Mutating a minibinder against a DinB superfamily protein

The target is a DinB superfamily protein from Actinomycetes, or possibly one domain of it. The binding site combines a glutamate-rich helical stretch, a short strand and nearby loops. Facing it is a helical minibinder of 68 residues.

Target sequence: MADLFELRMGLYGAEAATEELTDKARSLLDEHSRRAPIVRAWALSSIPGDQPTEPGSEEELTVSELYEELPEQWRLEHPGAEPGDRRVIELRIGVYGDGLRELLDELSRLACPEPEHSSACPVPWSTNFTLPFDDHYRAYLEAHYGHLRRIMDT

Starting binder sequence: RKNLSYKEALEEMEEALKEGKLNYETLYDIVKRAAEENSELYEAFVRAKGRNVEEKFEYLKKEYEKQQ

Folding the sequences together gives this model.
Amino acid sequence: MADLFELRMGLYGAEAATEELTDKARSLLDEHSRRAPIVRAWALSSIPGDQPTEPGSEEELTVSELYEELPEQWRLEHPGAEPGDRRVIELRIGVYGDGLRELLDELSRLACPEPEHSSACPVPWSTNFTLPFDDHYRAYLEAHYGHLRRIMDT
Amino acid sequence: RKNLSYKEALEEMEEALKEGKLNYETLYDIVKRAAEENSELYEAFVRAKGRNVEEKFEYLKKEYEKQQ
């Protein structure tokens, strides 16, 4: 049964590297929506690290703060290296459809082709998701992604 | 407000997972509340690279069991 859900992916990387991953994520979603009715609609946005993790929160935890371990992972794997233009971002992907687990796994493989983590990932990452488990999460998903359900003949 | 032990942090994570509410913000909050007195938990959290939230939880659990 199709429903709304959101995938989130925190990334720490240079602008070029994160743009490439973002483009690959768009291609992945586009391919899934063409091949089968599993993904019916999707929307992707990129959230800068200085933005709050939840709009309107009195606790102004930023995206960079939430993913604070990602720059640390990079530094541990590149001792003495200059970070350059690396920064934390978060990709937010709303989906109307099914296949949450498949999409989550495929997104992970875009960021790190080696699931065993035997070598450093070029762009440190973490993933997350939101399902409409209760009224709070349902309201969030409807407010941000309800438009994905739009039927053309309404 | 009570600081969390490593074990109490894992118990809170497991409870959240059972309710379908273990997201990254919840994981981060629990880790931060436990990290002040549990440097090994925070260090494990940093080492749990390239993972989703549930896999990070499993990693923290395995690291705890190694200490027992």
């Amino acid at each position: 049964m199709a429903d709304l859900f959101e995938l989130r992916m925190g990334l720490y990387g240079a602008e070029a590297a994160t743009e490439e991953l973002t483009d690959k994520a768009r291609s992945l979603l586009d391919e899934h929506s063409r091949r089968a009715p599993i993904v019916r609609a999707w929307a992707l946005s990129s959230i800068p690290g200085d933005q709050p993790t939840e709009p309107g929160s009195e606790e102004e935890l930023t995206v960079s703060e939430l993913y604070e371990e990602l720059p640390e992972q990079w530094r541990l794997e590149h001792p003495g290296a200059e970070p350059g233009d690396r920064r934390v971002i978060e990709l937010r992907i709303g989906v109307y459809g099914d296949g949450l687990r498949e999409l989550l796994d495929e997104l992970s493989r875009l960021a790190c082709p080696e699931p065993e983590h035997s070598s450093a990932c070029p762009v440190p990452w973490s993933t997350n998701f939101t399902l409409p488990f209760d009224d709070h999460y349902r309201a969030y998903l409807e407010a941000h992604y309800g438009h994905l359900r739009r039927i053309m003949d309404t | 407000r009570k600081n969390l032990s490593y074990k109490e942090a894992l118990e809170e994570m497991e409870e959240a997972l059972k309710e379908g509410k273990l997201n990254y913000e919840t994981l981060y909050d629990i880790v931060k509340r436990a990290a002040e007195e549990n440097s090994e938990l925070y260090e494990a959290f940093v080492r749990a690279k390239g993972r989703n939230v549930e896999e990070k939880f499993e990693y923290l659990k395995k690291e705890y069991e190694k200490q027992q």

All structures and effects on binding here are computed, and none has been checked by experiment. Each mutant changes one binder residue in the best design so far.

1. What happens when Gly50→Val adds a side chain to the loop between the binder's third and fourth helices? The mutant scores far below the starting design. The backbone of Gly50 hydrogen-bonds to target His117 and to the backbone of target Trp125, whereas the valine mutant cannot be placed reliably on the target. A branched side chain may not fit so close an approach.

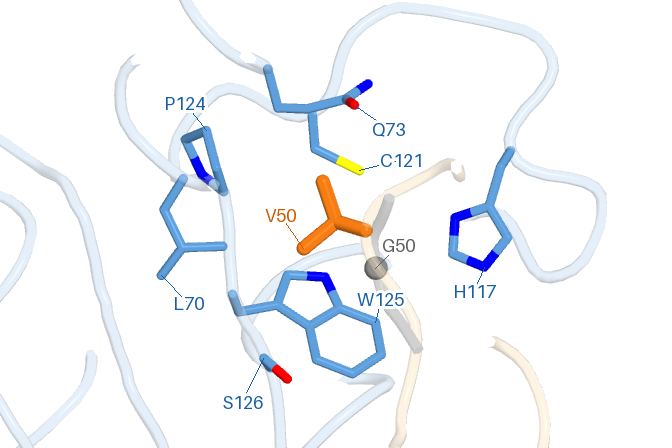
Gly50→Val near target His117, Trp125 and Ser126, with the old residue in gray, the new one in orange and target residues in blue. Dashes in these pictures mark polar contacts in a single prediction; the text goes by what most predictions agree on, which may be fewer bonds.

2. How does the unbranched alternative, Gly50→Met, fare? It also ranks far worse. Glycine's bonds to target His117 and Trp125 again give way to an uncertain binding arrangement. With two such different side chains faring alike, the loop probably needs glycine's small size or backbone freedom.

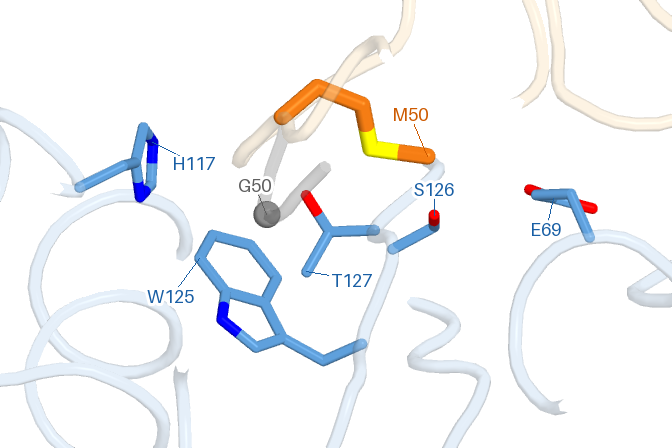
Gly50→Met, overlaid on the earlier design's pose, near target His117, Trp125 and Thr127.

3. What does Tyr28→Gln do in the binder's second helix? It is predicted to be strongly deleterious. Tyrosine rests against target Leu61, Glu65, Leu66 and Glu68, hydrogen-bonding to Glu68 and the Glu65 backbone. With glutamine, no dependable complex emerges. An amide can form hydrogen bonds, but presumably cannot replace a ring's broad face against the leucines.

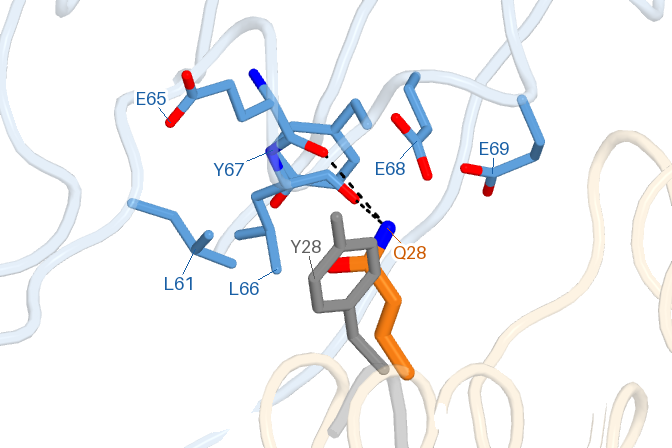
Tyr28→Gln beside target Leu61, Glu65, Leu66 and Glu68.

4. And Tyr28→His at the same position? This mutant scores above the start and becomes the best design so far. Histidine retains the packing against target Leu61 and Leu66 and the bond to the Glu65 backbone. In this model, binder positions 28 and 42 give up their hydrogen bonds to target Glu68, while binder Lys32 settles against it. A smaller polar ring may preserve the useful contacts while giving its neighbors room.

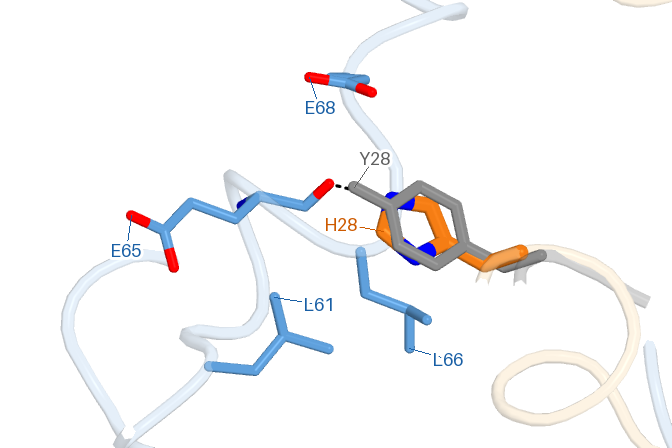
Tyr28→His with target Leu61, Glu65, Leu66 and Glu68.

5. What comes of placing an acid there with His28→Glu? The calculation strongly disfavors it. Histidine lies against target Leu61 and Leu66, but the glutamate mutant finds no convincing placement. Losing the ring is one likely cost, and repulsion from target Glu65 and Glu68 may be another.

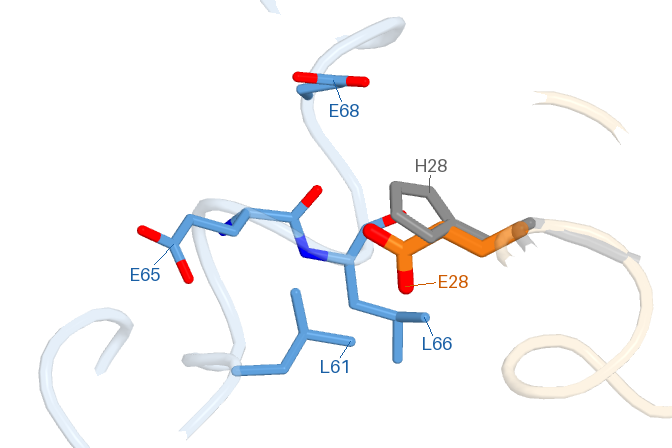
His28→Glu, overlaid on the earlier design's pose, near target Glu65, Leu66 and Glu68.

6. How does the binder's loop respond to Lys49→Gln? The result is a much poorer predicted binder. Glutamine still touches target Gln73 but cannot reproduce lysine's salt bridge to target Glu77. Further along, binder residues 51 to 53 lose contacts with target Thr127 and Asn128, suggesting that the charge helps position the whole loop.

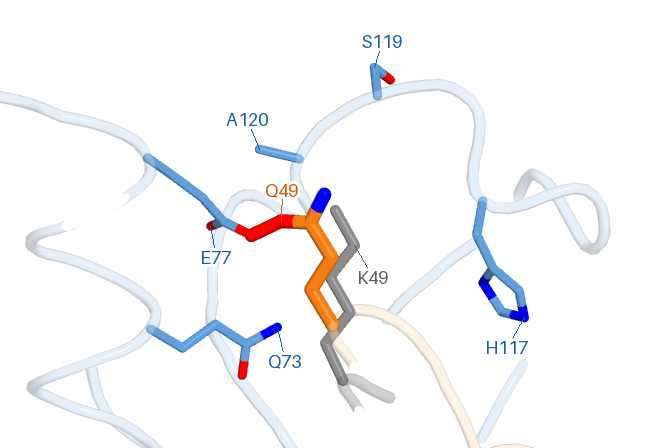
Lys49→Gln near target Gln73, Glu77 and His117.

7. What is the effect of Lys56→Arg, which keeps a positive charge in the binder's fourth helix? It ranks worse. The salt bridge to target Glu69 survives, but lysine's hydrogen bond to target Ser126 disappears, as do nearby contacts with target His117, Thr127 and Asn128. Arginine's broader tip may fit less well between the target's helix and strand.

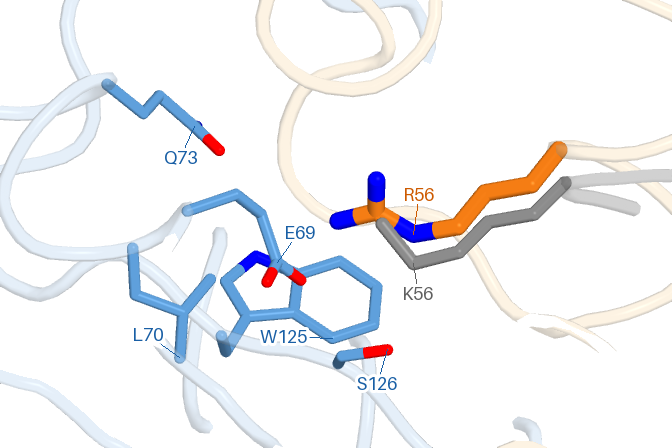
Lys56→Arg with target Glu69, Gln73 and Ser126.

8. Where does Phe45→Asn, in the binder's third helix, rank? It scores far below the best design so far. Phenylalanine lies against target Glu69, which the shorter asparagine hardly reaches, and binder Val46 loses its backbone bond to target Gln73. Even a charged residue like glutamate has a hydrocarbon stem, and a ring seems better suited to covering it.

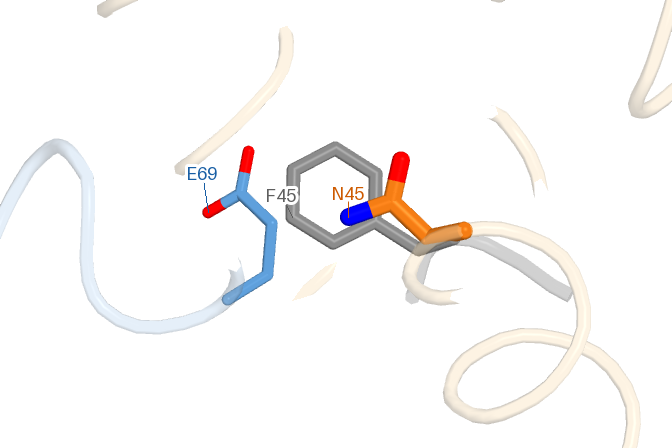
Phe45→Asn opposite target Glu69.

9. What about a short, neutral side chain, as in Lys56→Thr? This mutation is predicted to be highly deleterious, and the binder's position becomes uncertain. Threonine cannot form lysine's salt bridge to target Glu69 and is probably too short to reach target Ser126. Together with the arginine result, this suggests that charge and shape each matter here.

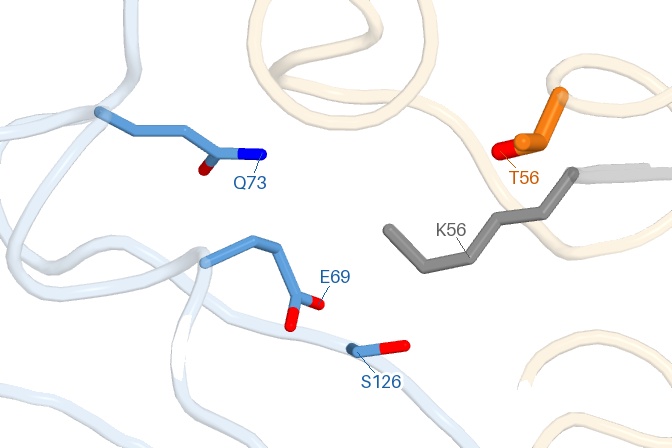
Lys56→Thr near target Glu69, Gln73 and Ser126.

10. How does the hydrophobic replacement His28→Val compare? It is a poorer predicted binder. Valine keeps contact with target Leu66 but loses target Leu61 and the hydrogen bond to the Glu65 backbone. The penalty is milder than with glutamate, so nonpolar packing may supply part of what the ring offers.

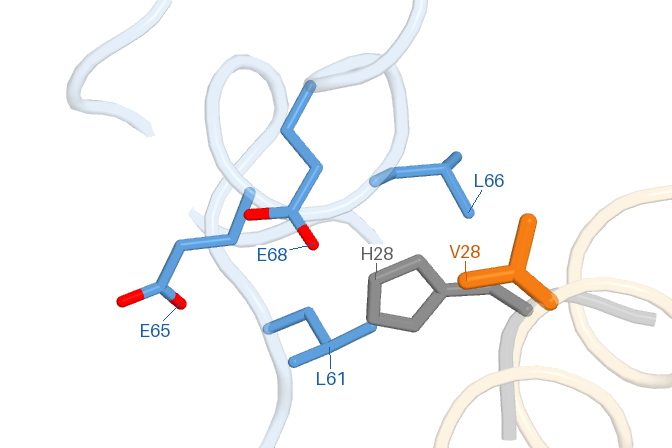
His28→Val beside target Leu61, Glu65 and Leu66.

11. What follows from Asn52→Met in the binder's loop? The mutant ranks far worse. Asparagine sits against Thr127 on the target's strand, whereas methionine turns to target Leu104, and binder Arg51 loses its backbone bond to Thr127. The hydrophobic contact apparently does not make up for a looser fit along the strand.

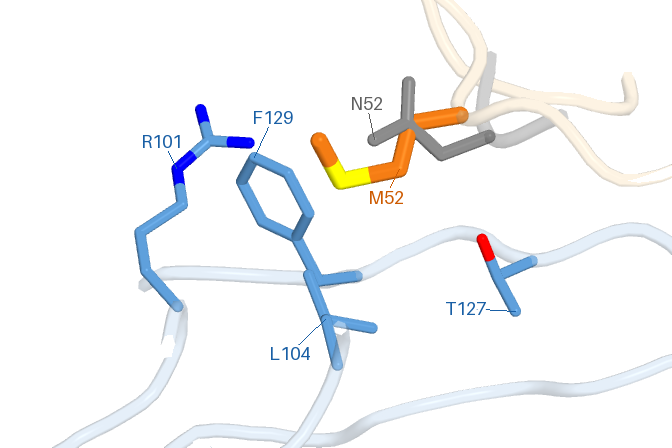
Asn52→Met among target Arg101, Leu104, Thr127 and Phe129.

12. Does Glu25→His, in the binder's second helix, change the ranking? It is predicted to be about neutral, so glutamate stays. Histidine keeps the contact with target Leu66, adds packing against target Thr53 and Glu54, and hydrogen-bonds to Thr53. These additions look attractive, and the contacts alone do not explain why they bring no gain.

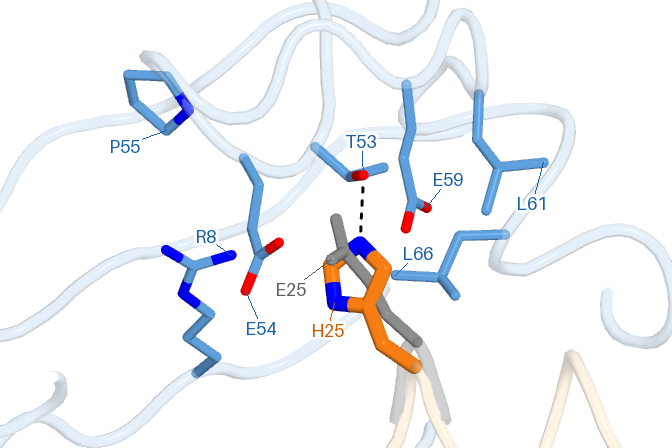
Glu25→His near target Thr53, Glu54 and Leu66.

13. What does adding a hydroxyl through Phe45→Tyr do? The calculation favors it, and it joins His28 in the best design so far. Tyrosine rests on target Glu69 just as phenylalanine does. Its hydroxyl may suit the polar surroundings, but this model shows no new bond to explain the gain, only binder Glu25 moving near the like-charged target Glu54.

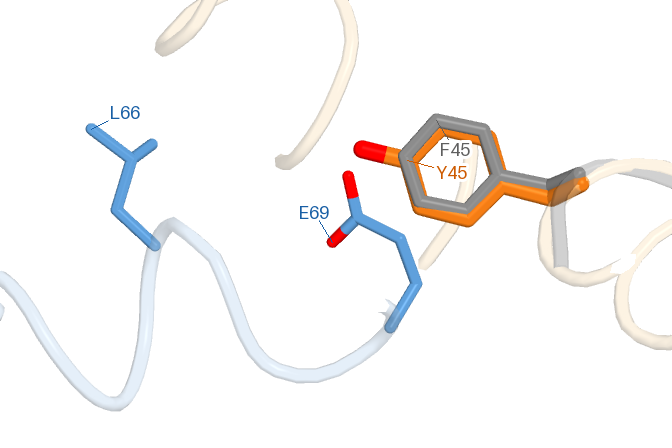
Phe45→Tyr with target Leu66 and Glu69.

14. How does Arg51→Asn fare in the binder's loop? It scores far below the best design so far. Arg51 pairs its backbone with that of target Thr127, while asparagine only grazes the strand. Binder Gly50 also lets go of target His117, and binder Asn52 of Thr127. The side chain may therefore act indirectly, by shaping the loop.

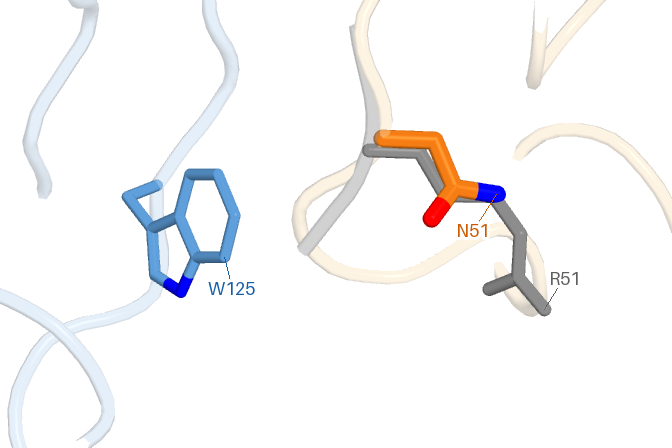
Arg51→Asn near target Trp125.

15. What happens when Tyr42→Lys brings a positive charge toward the target's acidic helix? The mutant is disfavored by the calculation. Tyrosine only skims target Glu68 and Glu72, and lysine forms a salt bridge to Glu72, but binder Lys32 stops packing against Glu68. Exposed salt bridges often add little because water competes for the charges, which may apply here.

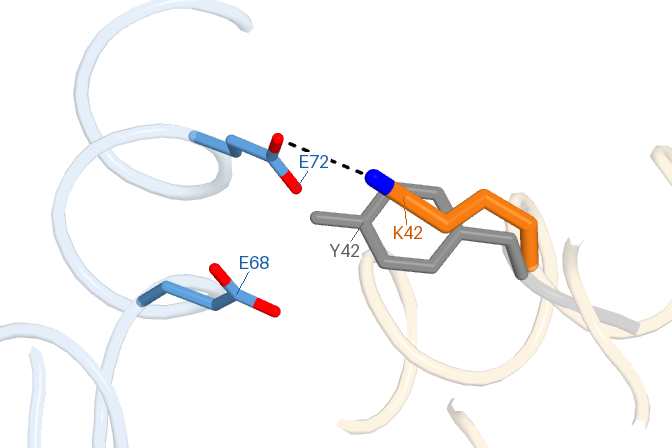
Tyr42→Lys opposite target Glu68 and Glu72.

16. What does extra bulk from Val46→Phe do in the binder's third helix? It gives a far poorer predicted binder. Valine nestles against target Glu72 and Gln73. Phenylalanine keeps the backbone bond to Gln73 but spreads over target Glu68, Glu69 and Glu72, while binder Lys32 loses its packing against Glu68. The ring may crowd an already occupied surface.

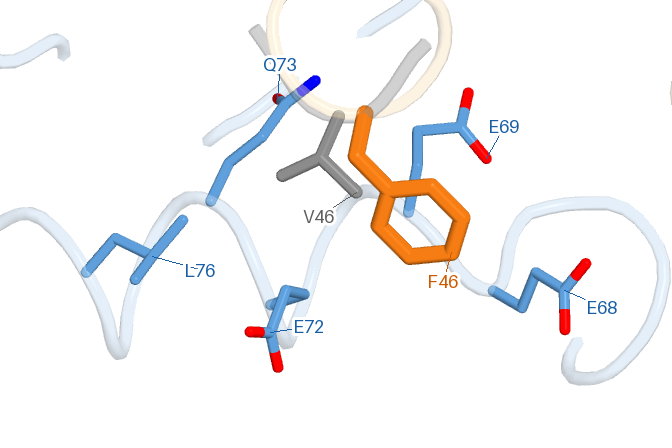
Val46→Phe beside target Glu68, Glu69, Glu72 and Gln73.

17. How does the binder's loop take an aromatic residue, Asn52→Tyr? The mutation is predicted to be strongly deleterious. Tyrosine leaves target Thr127 to lie against target Arg101 and Leu104 and hydrogen-bond with Asp105. Meanwhile binder His28, Val46 and Gly50 lose hydrogen bonds to the target. As with methionine, a larger side chain seems to find new partners at the expense of the overall fit.

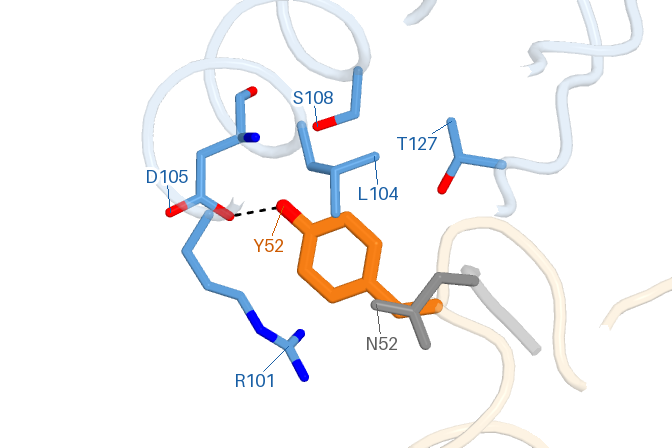
Asn52→Tyr among target Arg101, Leu104, Asp105 and Thr127.

18. What is the effect of Tyr24→Gln in the binder's second helix? It is predicted to be beneficial and is carried forward. Glutamine preserves tyrosine's packing against target Leu66 and Tyr67 and its hydrogen bonds to target Glu69 and Ser126. It trades packing along the strand for a bond to the Leu66 backbone and another from its own backbone to target Asn128. Binder Lys21 also gains a salt bridge to target Asp134, although binder Arg51 loses its backbone pairing. The slimmer amide may better match the polar groups here.

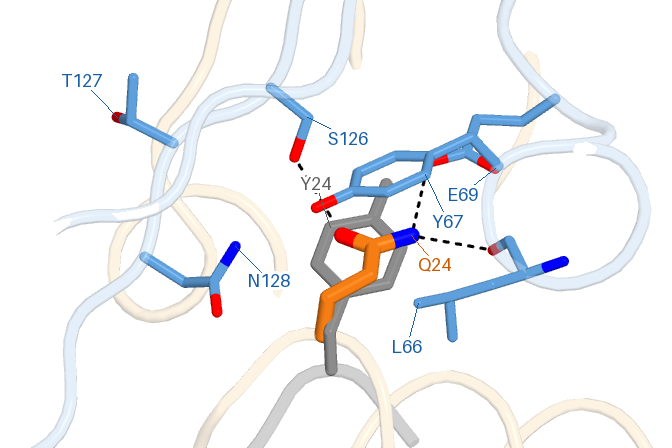
Tyr24→Gln with target Leu66, Tyr67, Glu69, Ser126 and Asn128.

The best design overall combines Tyr24→Gln, Tyr28→His and Phe45→Tyr. It ranks far better than the start, and its interface is predicted with confidence. In this model, binder Tyr45 hydrogen-bonds to target Glu69, offering a possible role for its hydroxyl.

Final binder sequence: RKNLSYKEALEEMEEALKEGKLNQETLHDIVKRAAEENSELYEAYVRAKGRNVEEKFEYLKKEYEKQQ

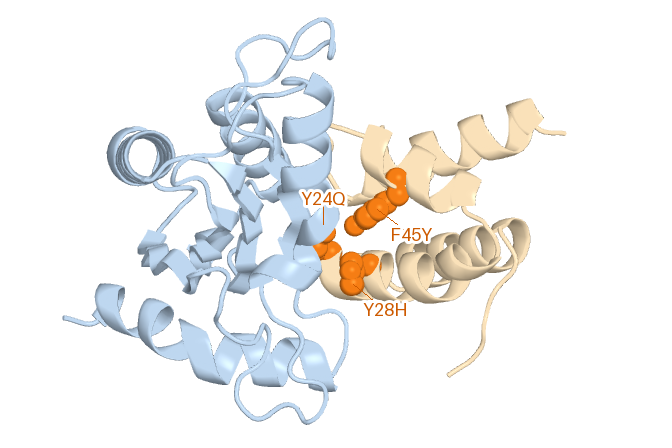
The final complex, with the target in pale blue, the binder in pale orange and the side chains that differ from the start as orange spheres.

So what does this target want from a binder? Along its acidic helix, the predictions favor side chains that combine close packing with hydrogen bonding: glutamine at binder position 24, a compact polar ring at 28 and an aromatic ring, preferably tyrosine, at 45. They also favor a small valine at 46, and lysines at 49 and 56 to meet target Glu77 and Glu69. Along the target's strand, they favor keeping the binder's Gly50, Arg51 and Asn52, which appear to hold the backbone close to the target. Binder position 25 accepts glutamate or histidine.

The predictions argue against a side chain at binder position 50, extra bulk at 46 or 52, removing the ring at 28 or 45, and replacing Lys49 with glutamine or Lys56 even with arginine. Nor do they reward every new contact, as the salt bridge from lysine at 42 shows, so each mutation is best judged by what happens across the whole interface.